The target is a class I cytochrome c from Burkholderiales.

Target sequence: MKLNILSCAFVLAASGMSGVHAEDTAAMTDFVRGNGCFSCHSATEKIVGPSFQSISSKYAADKDAVPTLAQSIKNGSTGKWGSRVAMPPHQNISNEDLTKLAKWVLSQKP

Starting minibinder: SERERRIRRQMRALERMYNITLRQLLRLRREVRRERRQGGGGRTQAELAAEDEELTEDIRRFNANPPRQQRIIRAQ

Computed backbone of the complex, before any changes:
């Protein structure tokens, strides 16, 4: 018989399921929305800028992806996707939050 | 309340991004169309036509995603 009293105490190990990650993802999605990113980006389809999945795929093997994306979000960017349309800068976002945004974008996999 | 202030900040950010981007799209398409009439300005007619088409598609997709529709999810 399984030791259910001990496995009840080990429910935290089973909670290695990503409940905390899900809450973090929802909070990050609200933060992304609050900064206006969904005006030009969606997870799966191009609007004016590339989808987040396209960005994640382009940078999948780039060891410098996080700082590169963080700099693009902070300073804006042009031409990285073949268009002269510029992503506006977000210079009021802290470096900590820029890093979180970059990581969130990179987590957007098909 | 803090919720109301957060919602107002989000709506201002959405409106700002929308206006900045729409003005940029329209300006760039006007510039491309002017260059096409003037013989290209250093770019080929094929390049200019491709940019005009891309900008026109960008504008169409952007107009289908106005700030009020983005707000619907947050109105929950």
């Amino acid at each position: 018989m399984k030791l259910n009293i001990l496995s009840c105490a080990f429910v935290l190990a089973a909670s290695g399921m990503s409940g905390v990650h899900a809450e973090d993802t929802a909070a990050m999605t609200d933060f992304v929305r609050g900064n206006g990113c969904f005006s030009c980006h969606s997870a799966t389809e191009k609007i004016v800028g590339p989808s987040f999945q396209s960005i994640s795929s382009k940078y999948a093997a780039d060891k410098d992806a996080v700082p590169t994306l963080a700099q693009s979000i902070k300073n804006g960017s042009t031409g990285k996707w073949g268009s002269r349309v510029a992503m506006p800068p977000h210079q009021n976002i802290s470096n900590e939050d820029l890093t979180k945004l970059a990581k969130w974008v990179l987590s957007q996999k098909p | 309340s803090e919720r109301e202030r957060r919602i107002r900040r989000q709506m201002r950010a959405l409106e700002r991004m929308y206006n900045i981007t729409l003005r940029q799209l329209l300006r760039l398409r006007r510039e491309v169309r002017r260059e096409r009439r003037q013989g290209g300005g250093g770019r080929t007619q094929a390049e200019l036509a491709a940019e005009d088409e891309e900008l026109t598609e960008d504008i169409r997709r952007f107009n289908a995603n106005p700030p009020r529709q983005q707000r619907i999810i947050r109105a929950q």

All structures and changes in binding described here come from computation, not from experiment.

## Variant 1: position 43

The first substitution is arginine 43 to methionine, in a binder loop where the arginine sits near another positive charge, target Arg84. Predicted binding is about the same, so the starting design remains the current lead. Met43 only grazes target Arg84, which gains a salt bridge to binder Glu35 and packing against binder Glu51. The charge repulsion was probably costing little.

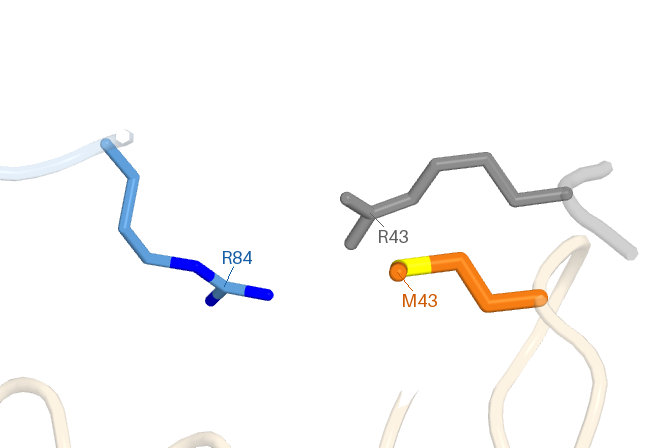
Arginine 43 to methionine beside target Arg84, with the old side chain in gray, the new one in orange and the target in blue. Only one of the repeated predictions is pictured each time, with dashes for its possible hydrogen bonds; the description keeps to bonds found in a majority of the models.

## Variant 2: positions 49 and 58

In the binder's second helix, alanine 49 goes to arginine and aspartate 58 to phenylalanine. Ala49 has no lasting target contact, while Asp58 forms a salt bridge with target Lys46 and rests against target Val48. This variant is predicted to bind far more weakly. No reliable bound structure emerges. Losing the charge pair is a plausible cause, though Arg49 could also contribute.

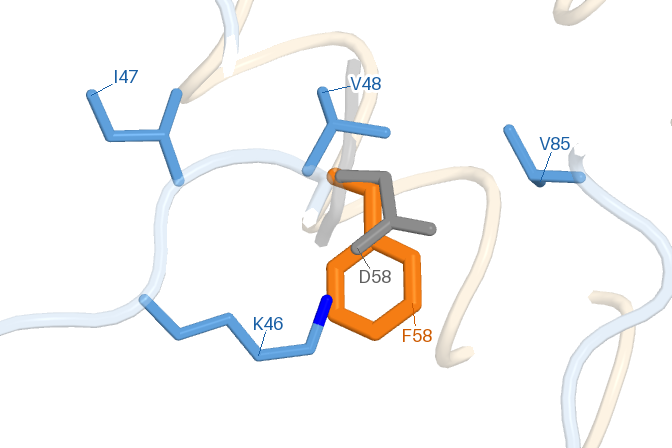
Aspartate 58 to phenylalanine, overlaid on the earlier pose, with target Lys46, Ile47, Val48 and Val85.

## Variant 3: positions 43 and 55

Here arginine 43 to isoleucine, near target Arg84, accompanies leucine 55 to arginine, at a second-helix site that brushes target Val85. Predicted binding is much weaker, and the binder cannot be placed with confidence. Since methionine was tolerated at 43, suspicion falls on the new charge near a hydrophobic valine, but branched isoleucine might also strain the loop.

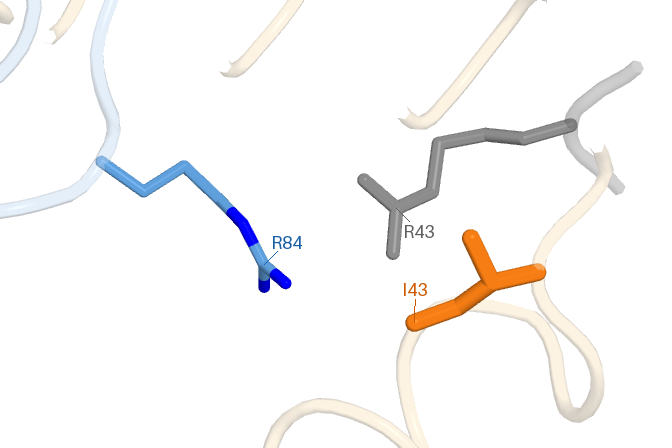
Arginine 43 to isoleucine, overlaid on the earlier pose, with target Arg84.

## Variant 4: position 35

Glutamate 35 to glutamine neutralizes a first-helix residue with no persistent target contact. The variant is predicted to bind more tightly and becomes the current lead.

Gln35 does not engage the target either. Elsewhere, binder Gln10, Ala13 and Leu14 gain packing against target Arg33, Asn35 and Phe38, respectively. Binder Leu25 and Asp58 lose contact with target Val48, and binder Arg61 loses its hydrogen bond to the backbone of target Lys46. The binder may be seated a little differently, but no direct contact explains the gain.

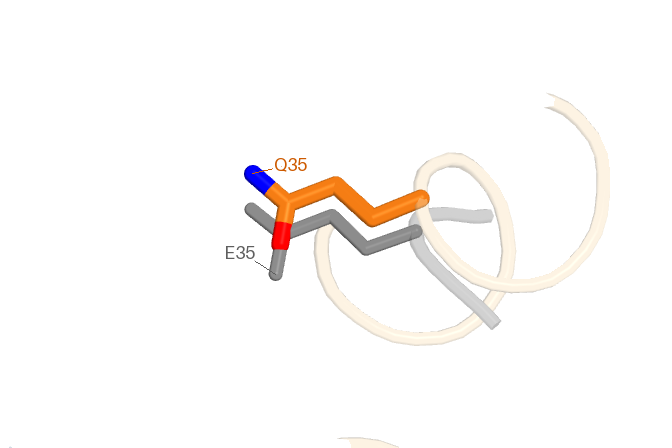
Glutamate 35 to glutamine, with no target residue near enough to draw.

## Variant 5: positions 18 and 58

Tyrosine 18 to lysine alters a first-helix residue that skims target Ser39, and aspartate 58 to proline replaces the salt-bridge partner of target Lys46. The pair is predicted to bind far more weakly than the current lead, with no dependable docking arrangement. Proline removes the charge and lacks the backbone hydrogen a helix needs, making it the likelier culprit, although its effect is not isolated.

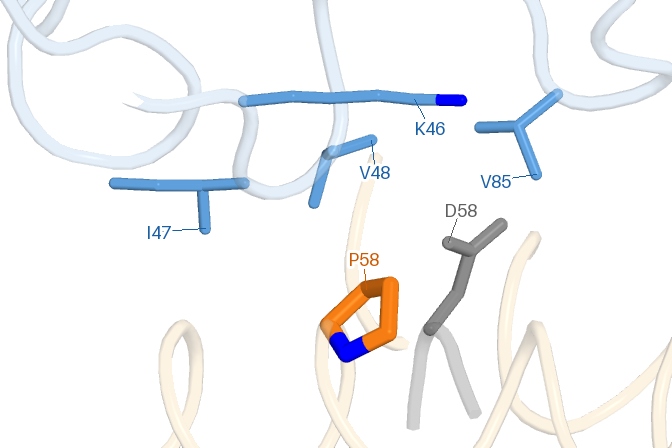
Aspartate 58 to proline, with target Lys46, Ile47, Val48 and Val85.

## Variant 6: position 61

Arginine 61 to glutamate reverses a charge in the second helix. The arginine lies near positively charged target Lys46 and hydrogen-bonds to the backbone of target Ile47. Predicted binding is essentially unchanged, so arginine stays. Glu61 makes only glancing contact with those residues. Relief from repulsion may roughly offset the lost hydrogen bond.

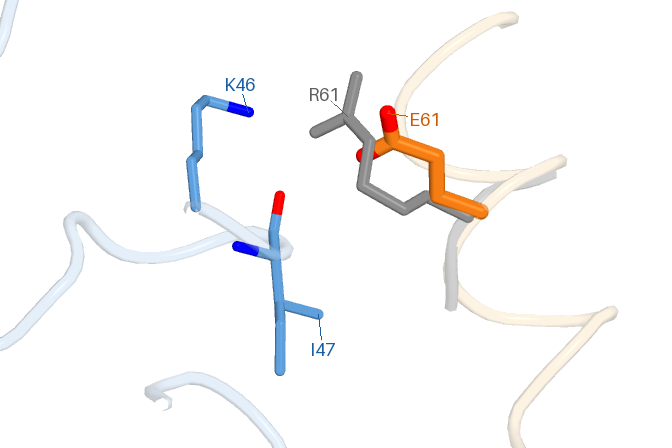
Arginine 61 to glutamate, with target Lys46 and Ile47.

## Variant 7: positions 10 and 58

This variant combines glutamine 10 to tryptophan with aspartate 58 to glutamate. Gln10, in the first helix, lies against target Arg33, and Asp58 pairs with target Lys46. The result is weaker predicted binding.

Trp10 reaches target Asp30 as well as Arg33, and binder Leu14 and Arg74 pick up packing. However, Glu58 fails to keep the salt bridge, and binder Arg61 loses its hydrogen bond to target Ile47. Side-chain length may matter at 58 as well as charge, though the tryptophan could share the blame.

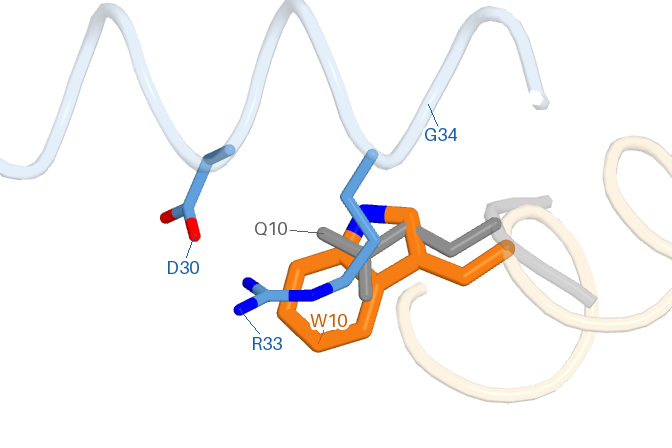
Glutamine 10 to tryptophan, with target Asp30, Arg33 and Gly34.

## Variant 8: position 28

Leucine 28 to phenylalanine changes a first-helix residue nestled against target Arg84 and Val85. On its own, it makes predicted binding far weaker. There is no trustworthy complex to inspect, but both side chains are hydrophobic, which points to shape: a larger, rigid ring probably cannot fit where leucine does.

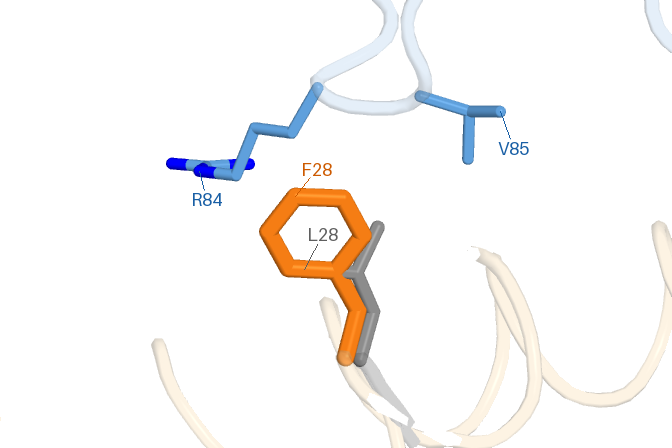
Leucine 28 to phenylalanine, with target Arg84 and Val85.

## Variant 9: positions 61 and 62

Two second-helix neighbors change, arginine 61 to tryptophan and phenylalanine 62 to glutamate. Arg61 sits by target Lys46 and bonds to the backbone of target Ile47, while Phe62 covers target Cys40, Ile47 and Val48. The variant is predicted to bind much more weakly, and its placement is uncertain. Burying a carboxylate on that nonpolar patch is likely costly, and the bulky tryptophan may add to the penalty.

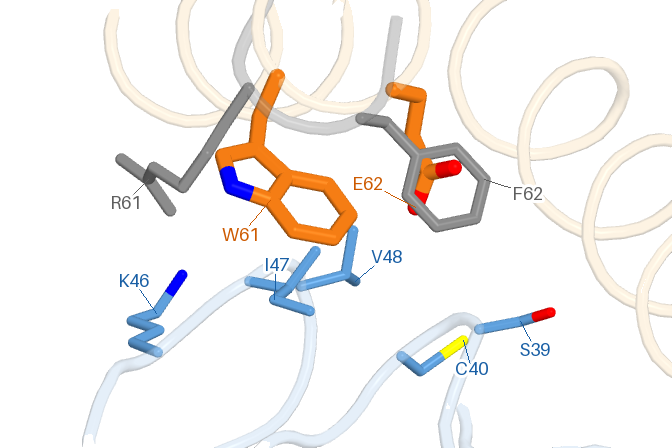
Phenylalanine 62 to glutamate and arginine 61 to tryptophan, overlaid on the earlier pose, with target Ser39, Cys40, Lys46, Ile47 and Val48.

## Variant 10: position 6

Early in the first helix, arginine 6 to isoleucine replaces a residue that only just reaches target Asp30. Predicted binding hardly moves, and the current lead stands. Ile6 has no regular target contact, suggesting that this edge position contributes little here.

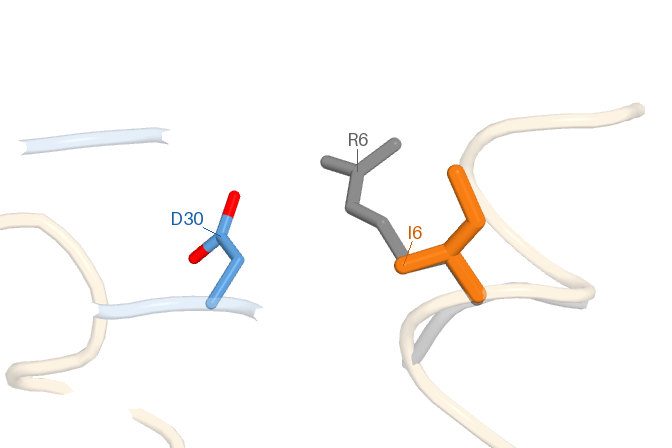
Arginine 6 to isoleucine, with target Asp30.

## Variant 11: positions 20 and 58

Isoleucine 20 to phenylalanine comes with aspartate 58 to tryptophan. Ile20, in the first helix, leans on target Pro88, and Asp58 bridges to target Lys46. Predicted binding is far weaker, with no well-defined complex. Either ring could crowd the interface. Every variant replacing Asp58 has fared worse, which suggests that a short acid suits the site, but each also carried a second substitution.

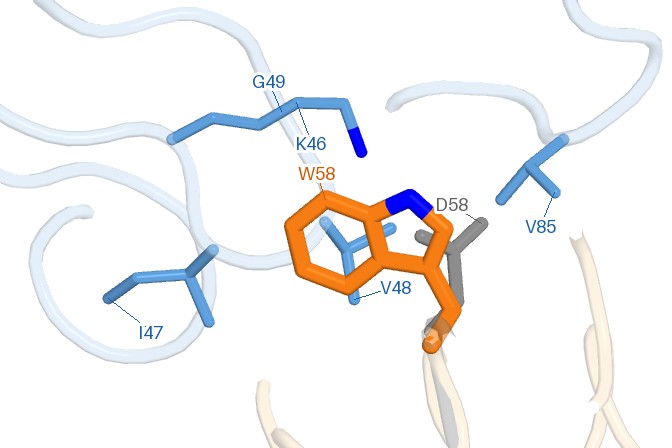
Aspartate 58 to tryptophan, overlaid on the earlier pose, with target Lys46, Ile47, Val48, Gly49 and Val85.

## Variant 12: position 74

Arginine 74 to leucine falls near the end of the second helix, where the arginine has no consistent target partner. This design is predicted to bind more tightly and becomes the current lead, carrying Leu74 alongside Gln35.

Leu74 packs against target Arg33, and binder Ala13 shifts from target Asn35 to Gly34. A likely reason for the gain is that leucine can lie along the hydrocarbon part of the target's arginine without bringing a second positive charge close.

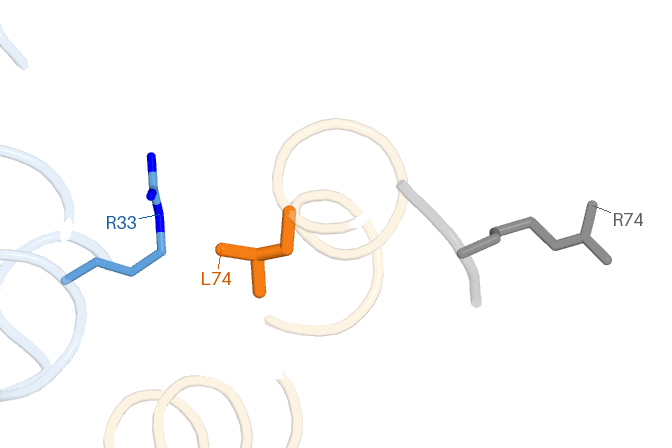
Arginine 74 to leucine, with the old binder overlaid on the new pose beside target Arg33.

## Variant 13: positions 10 and 24

Glutamine 10 to tryptophan returns, now with glutamine 24 to tyrosine, also in the first helix. Gln10 touches target Arg33, while Gln24 packs against target Val85 and Ala86 and hydrogen-bonds to the latter's backbone. Together they give much weaker predicted binding.

Tyr24 keeps the same kinds of contact, Trp10 adds target Asp30, and binder Leu25 regains target Val48. Yet binder Met17, Leu28 and Phe62 lose their packing against target Pro88, Arg84 and Cys40, respectively. The larger side chains may lever the central interface out of position.

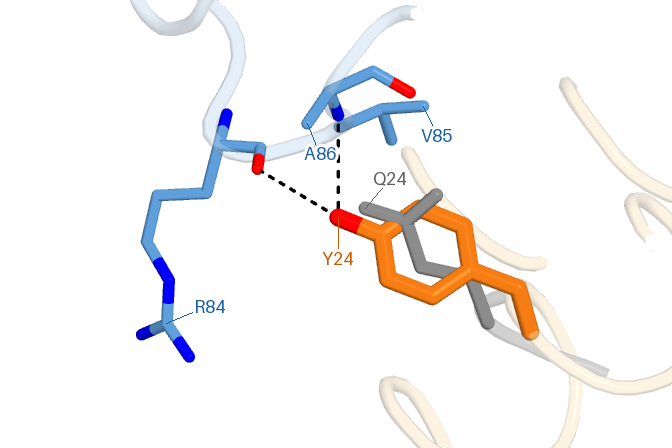
Glutamine 24 to tyrosine, with target Arg84, Val85 and Ala86.

## Variant 14: position 70

Glutamine 70 to arginine changes a second-helix residue that both packs against target Phe38 and hydrogen-bonds to its backbone. The variant is predicted to bind more weakly. Arg70 retains the hydrogen bond but not the packing, and binder Ala13 loses target Gly34. Arginine may be too long here, or its charge may be unwelcome near target Arg33.

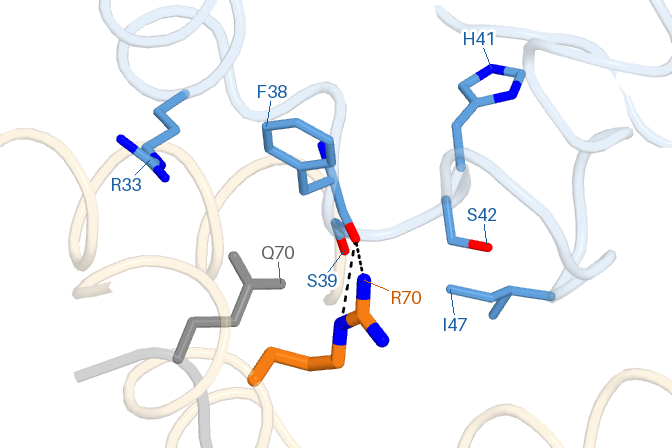
Glutamine 70 to arginine, with target residues including Arg33, Phe38 and Ser39.

## Variant 15: positions 6 and 54

Arginine 6 to alanine is paired with glutamate 54 to histidine. In the current lead, Arg6 now forms a salt bridge with target Asp30, and Glu54, in the second helix, lightly touches target Ser83. Predicted binding is weaker.

Neither new residue holds a target contact, and binder Ala13 again loses target Gly34. The missing salt bridge may matter, but isoleucine was tolerated at 6 in an earlier lead, so the substitution at 54 could equally be responsible.

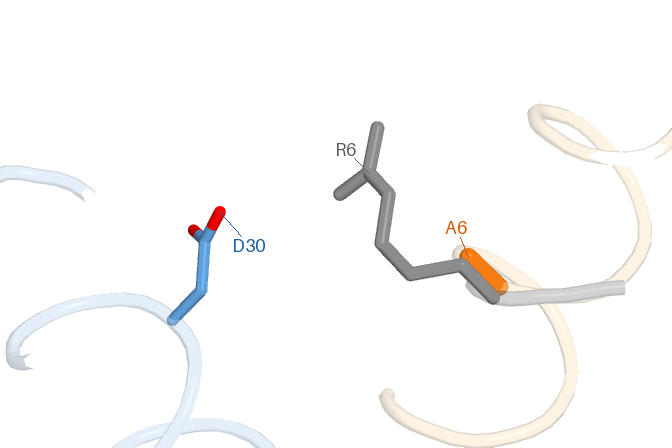
Arginine 6 to alanine, with target Asp30.

## Variant 16: positions 38 and 66

The substitutions are glutamine 38 to phenylalanine in the binder's first helix and proline 66 to leucine in its second. Neither original residue is in sustained contact with the target. The variant is predicted to bind far more tightly, and both substitutions are kept.

The new side chains also make no steady contact. Binder Ala13 regains target Asn35, and binder Leu25 regains target Val48. Binder Leu14 now packs against target Ser39, giving up a backbone hydrogen bond to it and contacts with target Gly36 and Phe38. These shifts do not readily explain so large a gain. Removing a proline may steady the second helix, but neither substitution was tried alone.

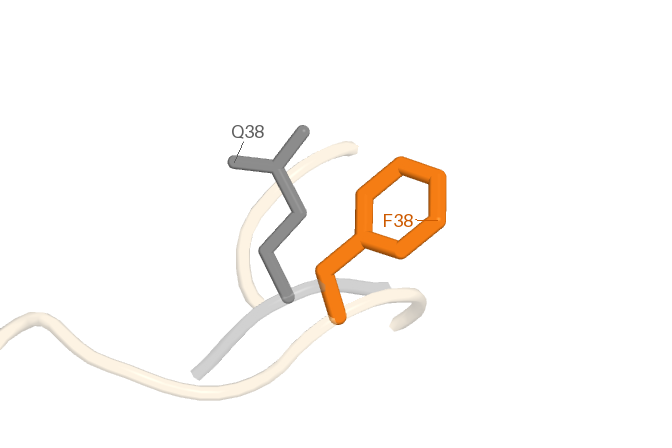
Binder glutamine 38 to phenylalanine, with no target residue near enough to draw.

## What the predictions favor

The best design is variant 16, which is predicted to bind far more tightly than the start. It carries glutamate 35 to glutamine, glutamine 38 to phenylalanine, proline 66 to leucine and arginine 74 to leucine.

Final sequence: SERERRIRRQMRALERMYNITLRQLLRLRREVRRQRRFGGGGRTQAELAAEDEELTEDIRRFNANLPRQQRIILAQ

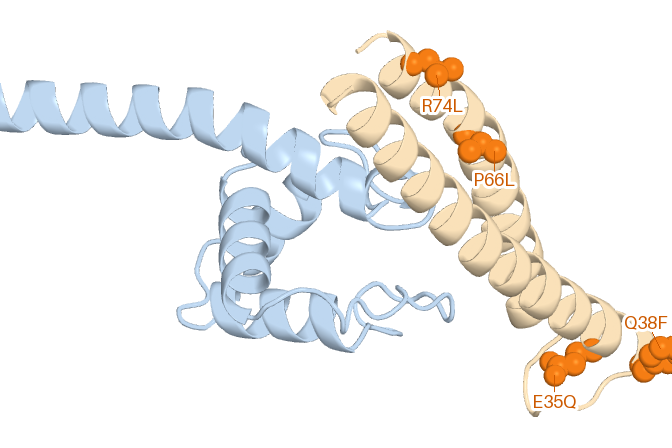
The final complex, with the target in pale blue, the binder in pale orange and the side chains that differ from the start as orange spheres.

The predictions favor a closely fitted hydrophobic center. Binder Met17 and Ile20 meet target Pro88, binder Thr21 and Phe62 cover target Cys40 and Val48, and binder Leu25 and Leu28 meet target Val85. Leucine is clearly preferred to phenylalanine at 28, and 62 appears to need a nonpolar side chain.

Around that center, polar side chains bond to the target's backbone: binder Gln24 to Ala86, binder Arg61 to Lys46 and Ile47, and binder Asn65 to Phe38 and Ser39. Position 61 also tolerates glutamate. Near target Arg33, uncharged residues are favored, with glutamine at 70 and leucine at 74 both ahead of arginine. Aspartate looks the safest choice at 58. None of those last three keeps a steady contact in the final model, where binder Gln69 meets target Phe38 and binder Gln10 and Ile73 meet target Arg33.

The predictions argue against larger rings at already packed sites, charge on the nonpolar patch and, more tentatively, proline within the second helix. They also reward looking beyond the interface, since every retained substitution is at a position that had no steady target contact beforehand.